# Shaping a minibinder for uracil-DNA glycosylase

The target is a uracil-DNA glycosylase from Micrococcales, an enzyme that removes uracil from DNA. The binding site consists mostly of loops, rich in proline, serine and arginine.

Target sequence: MDLIAPLDPGWERALASQREALAVVGQNIQARRAAGEQILPAPENVLRAFRQPFEQVKVLILGQDPYPTPGHPIGMSFAVDRHVSPLPRSLVNIYRELSSDVGVPPAAHGDLTAWADQGVLLLNRVLTVAAGEPASHRRLGWEGITQAAVQALASRGTPLVAILWGADARKMAPVLQECAPQVSPVGIVESVHPSPLSARRGFFGSKPFSRTNELLQQAGAIPIDWRIG

Starting minibinder, 91 residues: MDEYDRMWKIFEKIMEDVVPKYRKKFEKYSDISDEEIELLLRMYFDYIFDEYIRKNGYEDFVEEIDDEALEKLFEDILEEVFEFRRERRRR

In silico complex, binder last:
């Protein structure tokens, strides 16, 4: 695997047990590229989440798979390249709820770096995908690696709120709770997925952004400024 | 033609593209759960729908889409897939 930059030192330690799994996945991906498969996101963005400071993560937003459209995924769940228009429908719904929940106007772009810079980890369960083939890299080995990452965050004993949208992401709630120290529980904010296929069933009105900030403040952490800019 | 009929015709065309691909995937995953099927179909639907809108220049139509009708169409598709899968396993 062509990794452009090293991981954050905290992530290097947290994922030490996953080094062999990462190498195996990386070799598989390199073989797929050599066979002509166009793989997204760009190589420098595949492990982008793990270049954020591990110890500074306060919020986890768990996604599923990268967008399979070339030029869209940037290594952060739900986010798209700044130049993408129109925005994916799930992100439009996220922005609609953001506006109604905390008064942030919808941004014209889908780059969520402003959240990441404040310790919001936008992590997909699966970190690569073949262009035009949704979910094509599921069961490749990413899920074990990203579960270990989520478990490491929960085990730190420092403030963490996990935002879990949809049934698949919500399966991680007991994993987070089992790993968390009794004296430092992980905050859980759940709802149905923001996809237009489910959003009317309880995503709208779920207030995930204000609820996250309430949980952060209860844990003694600085809340997130959800403005995107 | 009303908005619901127009949306239904669009989804029938999308399903013609999706059905052969999903059959190949589900044959590969004989132990796949109903929850995993719903997840995969949602991801396929979201992708194919966005691409269909973009490739046909229907961006202005996106604001006219009734999300409730869209949800109903997806649930009908999902039920057809589950009925098809149950029949295949029993035969």
């Amino acid at each position: 695997m062509d990794l452009i930059a090293p991981l954050d030192p905290g992530w290097e330690r947290a994922l030490a047990s996953q080094r062999e799994a990462l190498a195996v996945v990386g070799q598989n991906i390199q073989a797929r590229r050599a066979a002509g498969e166009q793989i997204l996101p760009a190589p420098e963005n595949v492990l982008r989440a793990f270049r954020q400071p591990f110890e500074q993560v306060k919020v986890l937003i768990l996604g599923q798979d990268p967008y399979p459209t070339p030029g869209h995924p940037i290594g952060m769940s739900f986010a798209v390249d700044r130049h993408v228009s129109p925005l994916p429908r799930s992100l439009v719904n996220i922005y609609r709820e953001l506006s109604s929940d905390v008064g942030v106007p919808p941004a014209a772009h889908g780059d969520l770096t402003a959240w990441a810079d404040q310790g919001v980890l936008l992590l997909n369960r699966v970190l690569t995908v073949a262009a035009g083939e949704p979910a094509s890299h599921r069961r490749l080995g990413w899920e074990g690696i990203t579960q270990a990452a989520v478990q490491a965050l929960a085990s730190r004993g420092t403030p963490l709120v996990a935002i879990l949208w949809g049934a698949d992401a919500r399966k991680m709630a007991p994993v987070l709770q089992e790993c968390a120290p009794q004296v430092s529980p992980v905050g859980i904010v759940e709802s149905v997925h923001p996809s237009p296929l489910s959003a009317r069933r309880g995503f709208f009105g779920s207030k995930p952004f204000s609820r996250t900030n309430e949980l952060l403040q209860q844990a003694g952490a600085i809340p997130i400024d959800w403005r995107i800019g | 033609m009303d908005e619901y009929d127009r949306m239904w015709k669009i989804f029938e065309k999308i399903m013609e593209d999706v059905v052969p691909k999903y059959r190949k995937k589900f044959e590969k995953y004989s132990d796949i759960s109903d929850e995993e099927i719903e997840l995969l179909l949602r991801m396929y639907f979201d992708y194919i729908f966005d691409e269909y809108i973009r490739k046909n220049g229907y961006e202005d139509f996106v604001e006219e889409i009734d999300d409730e009708a869209l949800e109903k169409l997806f649930e009908d598709i999902l039920e057809e897939v589950f009925e098809f899968r149950r029949e295949r396993r029993r035969r």

All structures and binding effects described here are computed, not measured. Each variant is made from, and compared with, the incumbent, the best design so far. Substitutions always refer to the binder.

## The central helix and its surroundings

With Y29W+Y44W+E71Q, predicted affinity rises, and this variant becomes the incumbent. On helix 2, binder Trp44 keeps the tyrosine's contact with target Pro134 and extends to Glu133. Binder Gln71 gives up salt bridges to target Arg200 and Arg201 but reaches Leu197, while binder position 29 remains peripheral. The broader ring at 44 may help, although no substitution is tested alone.

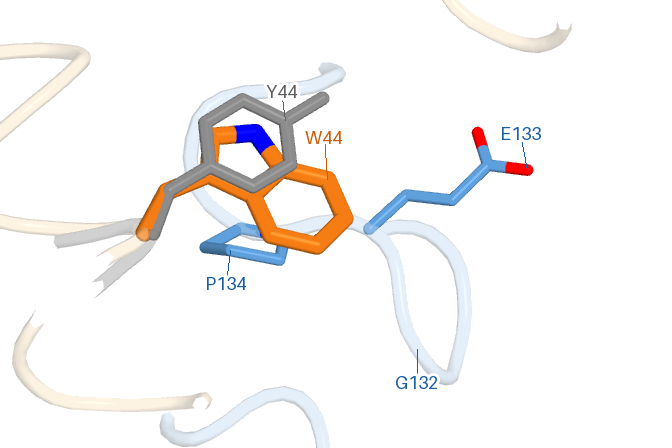
Y44W beside target Gly132, Glu133 and Pro134, with the old side chain gray, the new one orange and target residues blue. Only one of the repeated predictions is pictured each time, with dashes for its possible hydrogen bonds; the text counts only contacts that most of the models share.

Y47F ranks far worse. Without its hydroxyl, this helix 2 ring still meets target Pro68 and Gly132, but trades Pro134 for Thr69, and the binder repositions. The hydroxyl may help seat the ring, although it has no evident hydrogen-bond partner on the target.

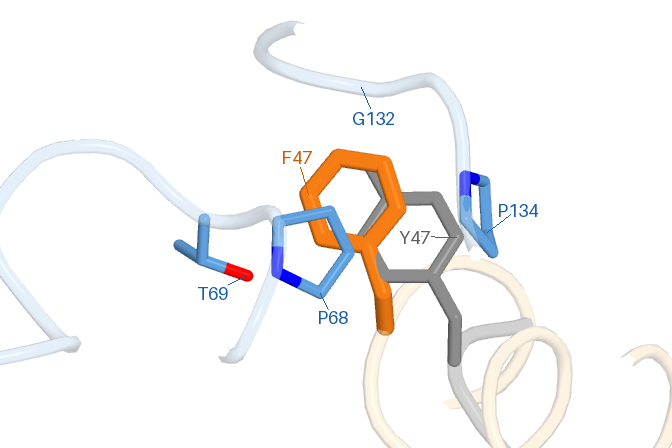
Y47F among target Pro68, Thr69, Gly132 and Pro134.

Predicted affinity is lower for K21Q. Binder Lys21, on helix 1, only grazes target Glu133, and glutamine holds no lasting contact. Losing attraction to that carboxylate may matter, as may the disappearance of the salt bridge between binder Asp31 and target Arg139.

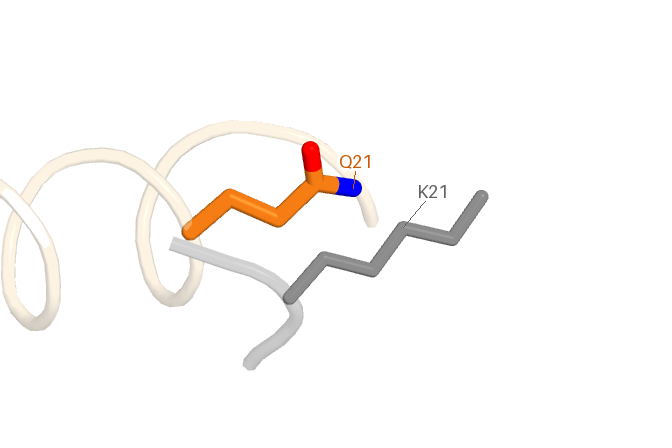
K21Q, with the old binder overlaid on the new pose and no target residue near enough to draw.

With D50E+E51K+E68D, the modelled interface deteriorates. On helix 2, binder Asp50 forms a salt bridge with target Arg89 and hydrogen-bonds to its backbone; glutamate does neither. Binder position 51 loses target Thr69 and His72, while binder Asp68 gains a salt bridge to target Arg200. The individual effects cannot be separated here.

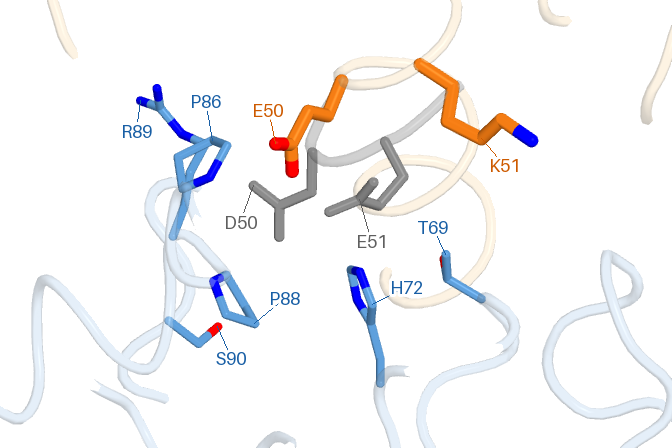
D50E+E51K near target Thr69, His72, Pro86 and Arg89.

## The start and middle of helix 2

L39Y ranks worse. Leucine lies against target Gln64, Arg138 and Asp168; tyrosine leaves Asp168 and hydrogen-bonds to Asp65. A new hydrogen bond need not be a net gain, since both partners must shed water, and the larger ring may fit less well.

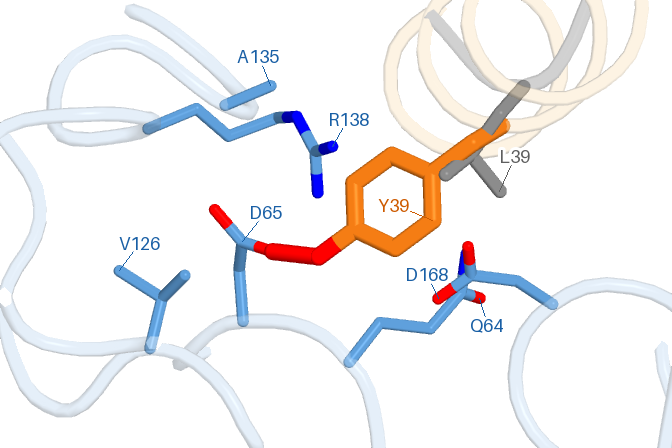
L39Y among target Gln64, Asp65, Arg138 and Asp168.

For L39V+D46E+Q71R, predicted affinity falls. Binder Val39 no longer reaches target Arg138, the longer acid at binder position 46 switches its hydrogen bond from target Ser195 to Ser90, and binder Arg71 brings positive charge close to target Arg201. Any of these could contribute.

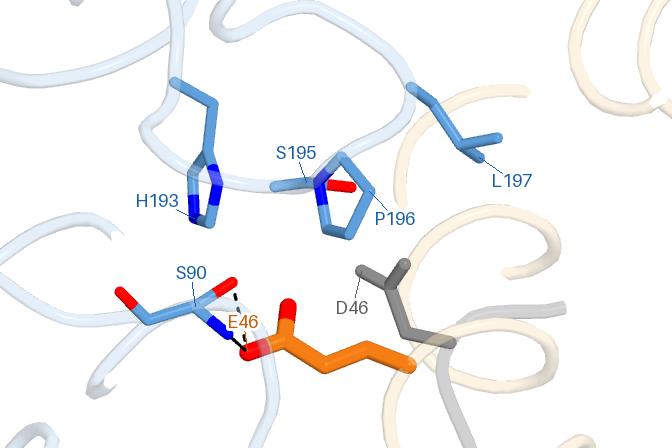
D46E near target Ser90, His193 and Ser195.

E36T ranks far worse. Binder Glu36 forms a salt bridge with target Arg139, which a short, neutral threonine cannot reproduce. The variant cannot be placed reliably on the target, so its contacts are unknown, but the result suggests that this charge pair is an anchor.

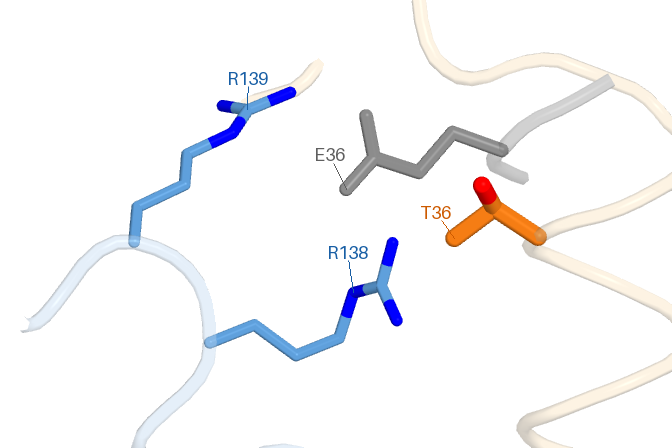
E36T beside target Arg138 and Arg139.

## Helix 3 and the preceding loop

With D67P, the modelled interface improves, and the substitution is carried forward. The contact at this position moves from target Pro196 to Arg200, while binder Phe49 gains target Arg89 and Pro196. Proline often suits the first turn of a helix, and its rigidity may steady the start of helix 3.

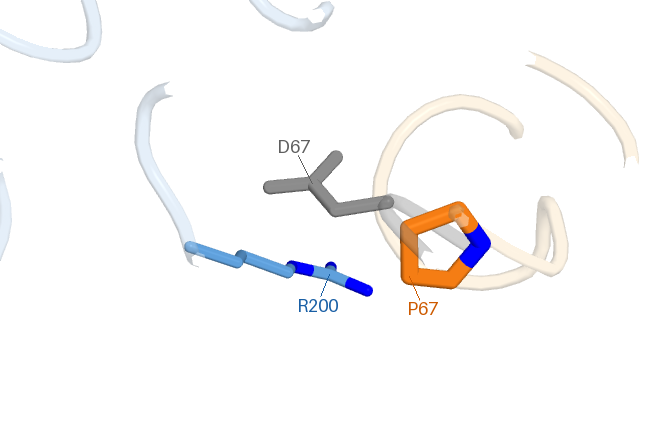
D67P beside target Arg200, with the old binder overlaid on the new pose.

Predicted affinity falls sharply with V62W. This loop position keeps target Arg89 and adds Pro196, yet binder Trp44 loses target Glu133 and Pro134. Accommodating the bulky indole seems to disturb another part of the interface.

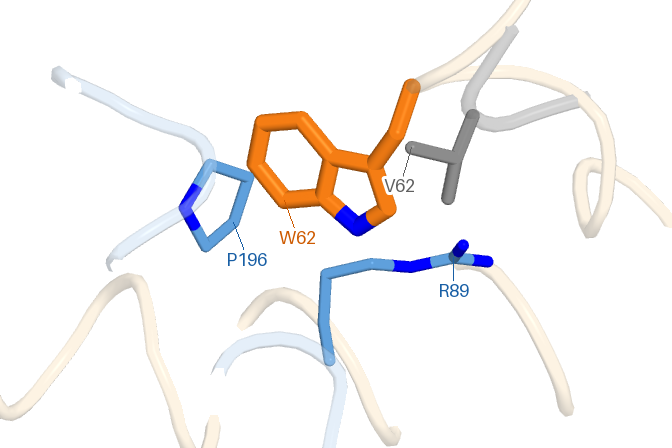
V62W near target Arg89 and Pro196.

## Along helix 2 and the adjoining loop

E51K, now alone, leaves predicted affinity about unchanged, and the incumbent stays. The glutamate's hydrogen bond to target Thr69 disappears, and lysine finds no stable partner. Either that bond contributes little or new hydrogen bonds elsewhere compensate.

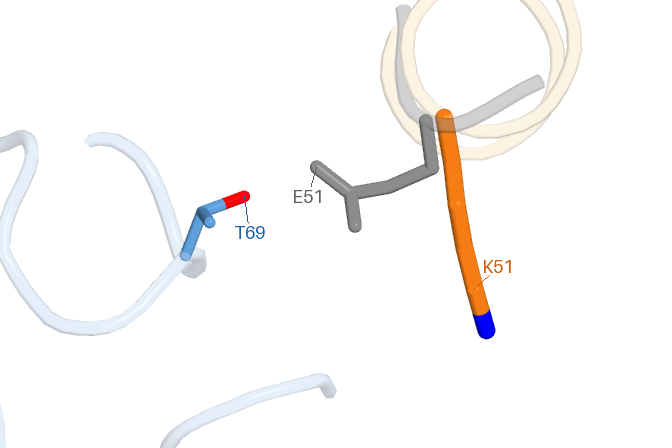
E51K beside target Thr69.

Under R42H, the modelled interface deteriorates greatly. Arginine rests against target Leu197; histidine keeps this contact, adds His193 and hydrogen-bonds to Ser195. However, the binder moves, and its Glu36 loses target Arg139, which plausibly outweighs the local gains.

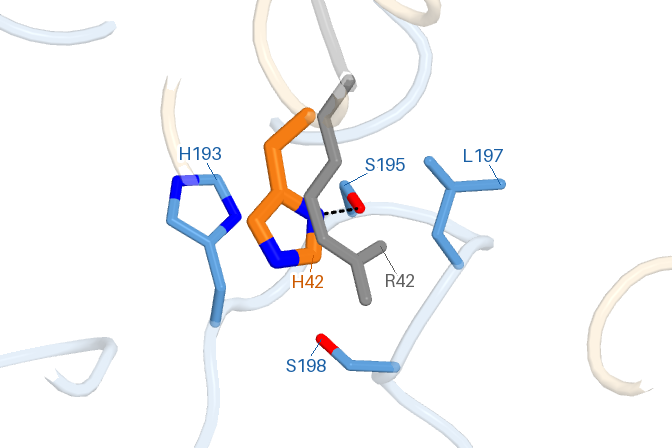
R42H near target His193, Ser195 and Leu197, with the old binder overlaid on the new pose.

L40I ranks better and joins the incumbent. The helix 2 side chain moves from target Arg138 to Ala135, while binder Met43 picks up target Arg138 and binder Leu39 gains target Gln64. Branching nearer the backbone, at the same size, may let this hydrophobic cluster settle more snugly.

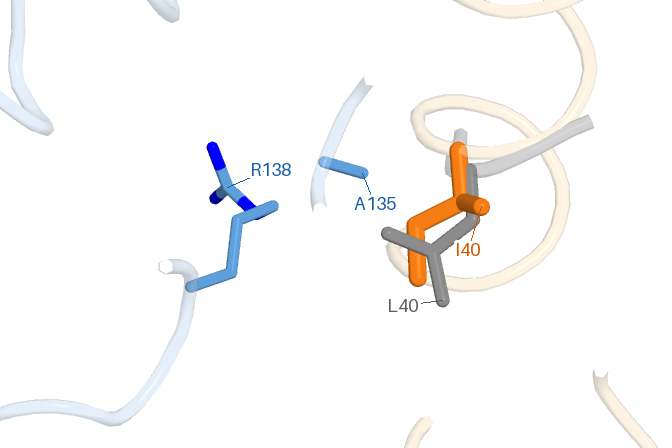
L40I beside target Ala135 and Arg138.

V62W, tried on the new incumbent, ranks far worse. Like valine here, tryptophan contacts target Pro196 and hydrogen-bonds through its backbone to target Arg200, and it adds Arg89. But binder Lys21 and Trp44 both lose target Glu133, again suggesting that bulk in this loop has distant costs.

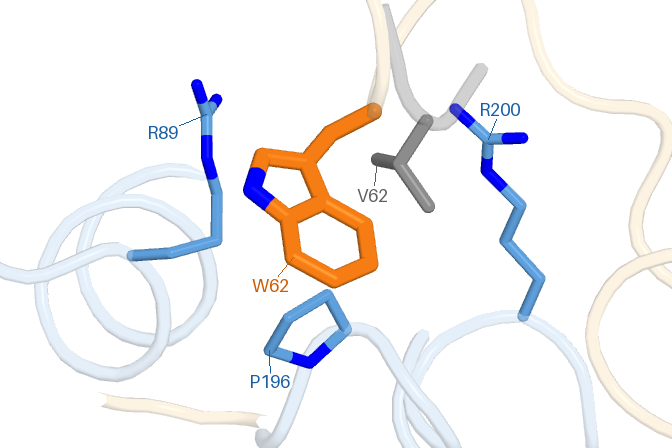
V62W among target Arg89, Pro196 and Arg200.

Predicted affinity is much lower for D50E alone. Aspartate touches target Pro88 and hydrogen-bonds to the Arg89 backbone; glutamate instead forms a salt bridge with that arginine, and the binder changes position. Since charge is conserved, side-chain length appears to be what matters.

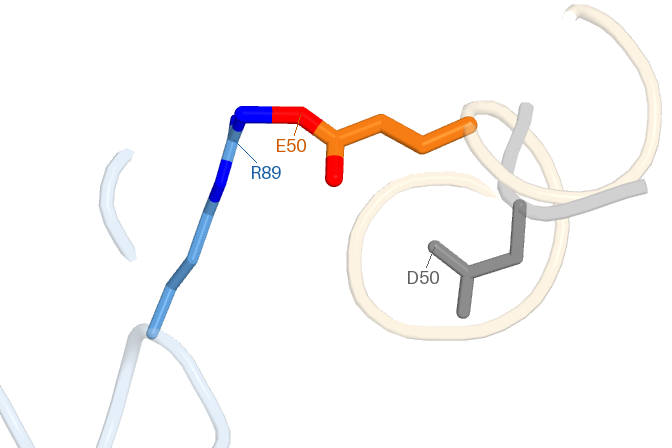
D50E beside target Arg89, with the old binder overlaid on the new pose.

With K21E+L39Y+I65V, predicted affinity falls steeply. Charge reversal at binder position 21 removes its salt bridge to target Glu133, and binder position 65 loses its backbone hydrogen bond to target Arg200. Binder Tyr39 again leaves target Asp168 and hydrogen-bonds to Asp65. The binder sits differently, and no single substitution can be blamed.

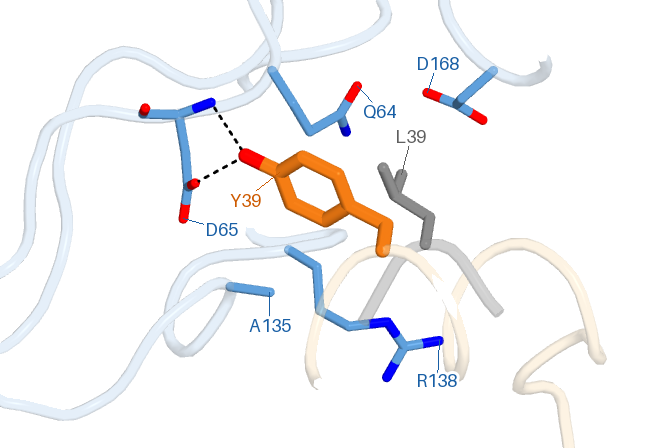
L39Y among target Gln64, Asp65, Ala135 and Asp168.

Y47H+D50Y+F74Y ranks worse. In an altered pose, binder His47 loses target Gly132 and Pro134, and binder Tyr50 hydrogen-bonds to target Arg89 but no longer to its backbone. Binder Tyr74 keeps the contact with target Leu197. The first two substitutions are likelier causes, though neither is isolated.

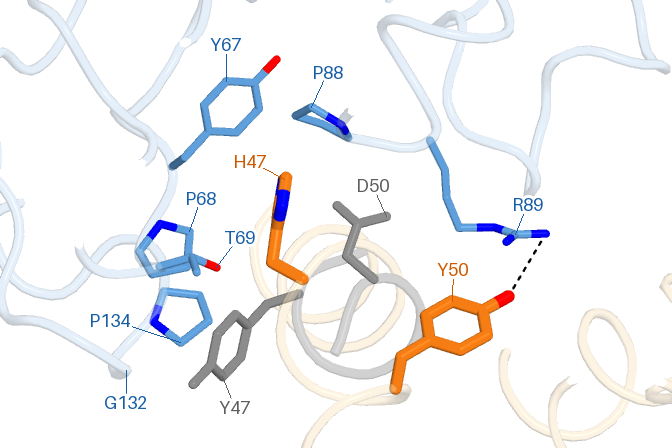
Y47H+D50Y near target Tyr67, Pro68, Arg89 and Pro134.

## The interface as a whole

The best design carries Y29W+L40I+Y44W+D67P+E71Q. It ranks far better than the start, and its interface is predicted with confidence.

Final sequence: MDEYDRMWKIFEKIMEDVVPKYRKKFEKWSDISDEEIELILRMWFDYIFDEYIRKNGYEDFVEEIDPEALQKLFEDILEEVFEFRRERRRR

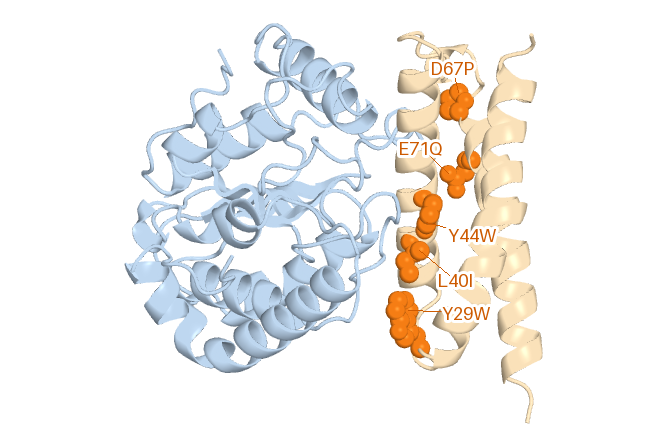
The final complex, with the target pale blue, the binder pale orange and side chains that differ from the start as orange spheres.

The predictions favor a binder whose helix 2 carries the interface. Its aliphatic Leu39, Ile40 and Met43 cover the target around Gln64 and Ala135, while its aromatic Trp44 and Tyr47 meet target Pro134. Binder Arg42, Phe45, Leu70 and Phe74 gather around target Leu197, and proline is favored at binder position 67.

Around this core, the predictions favor precisely placed charged groups: binder Glu36 against target Arg139, binder Lys21 near target Glu133, and the short binder Asp50 at the backbone of target Arg89. Binder position 51 tolerates charge reversal.

The changes to avoid in the binder, by these predictions, are tyrosine at 39, tryptophan at 62, histidine at 42, loss of charge at 21 or 36, and the seemingly conservative Y47F and D50E. Extra local contacts appear to help only when the rest of the interface stays seated.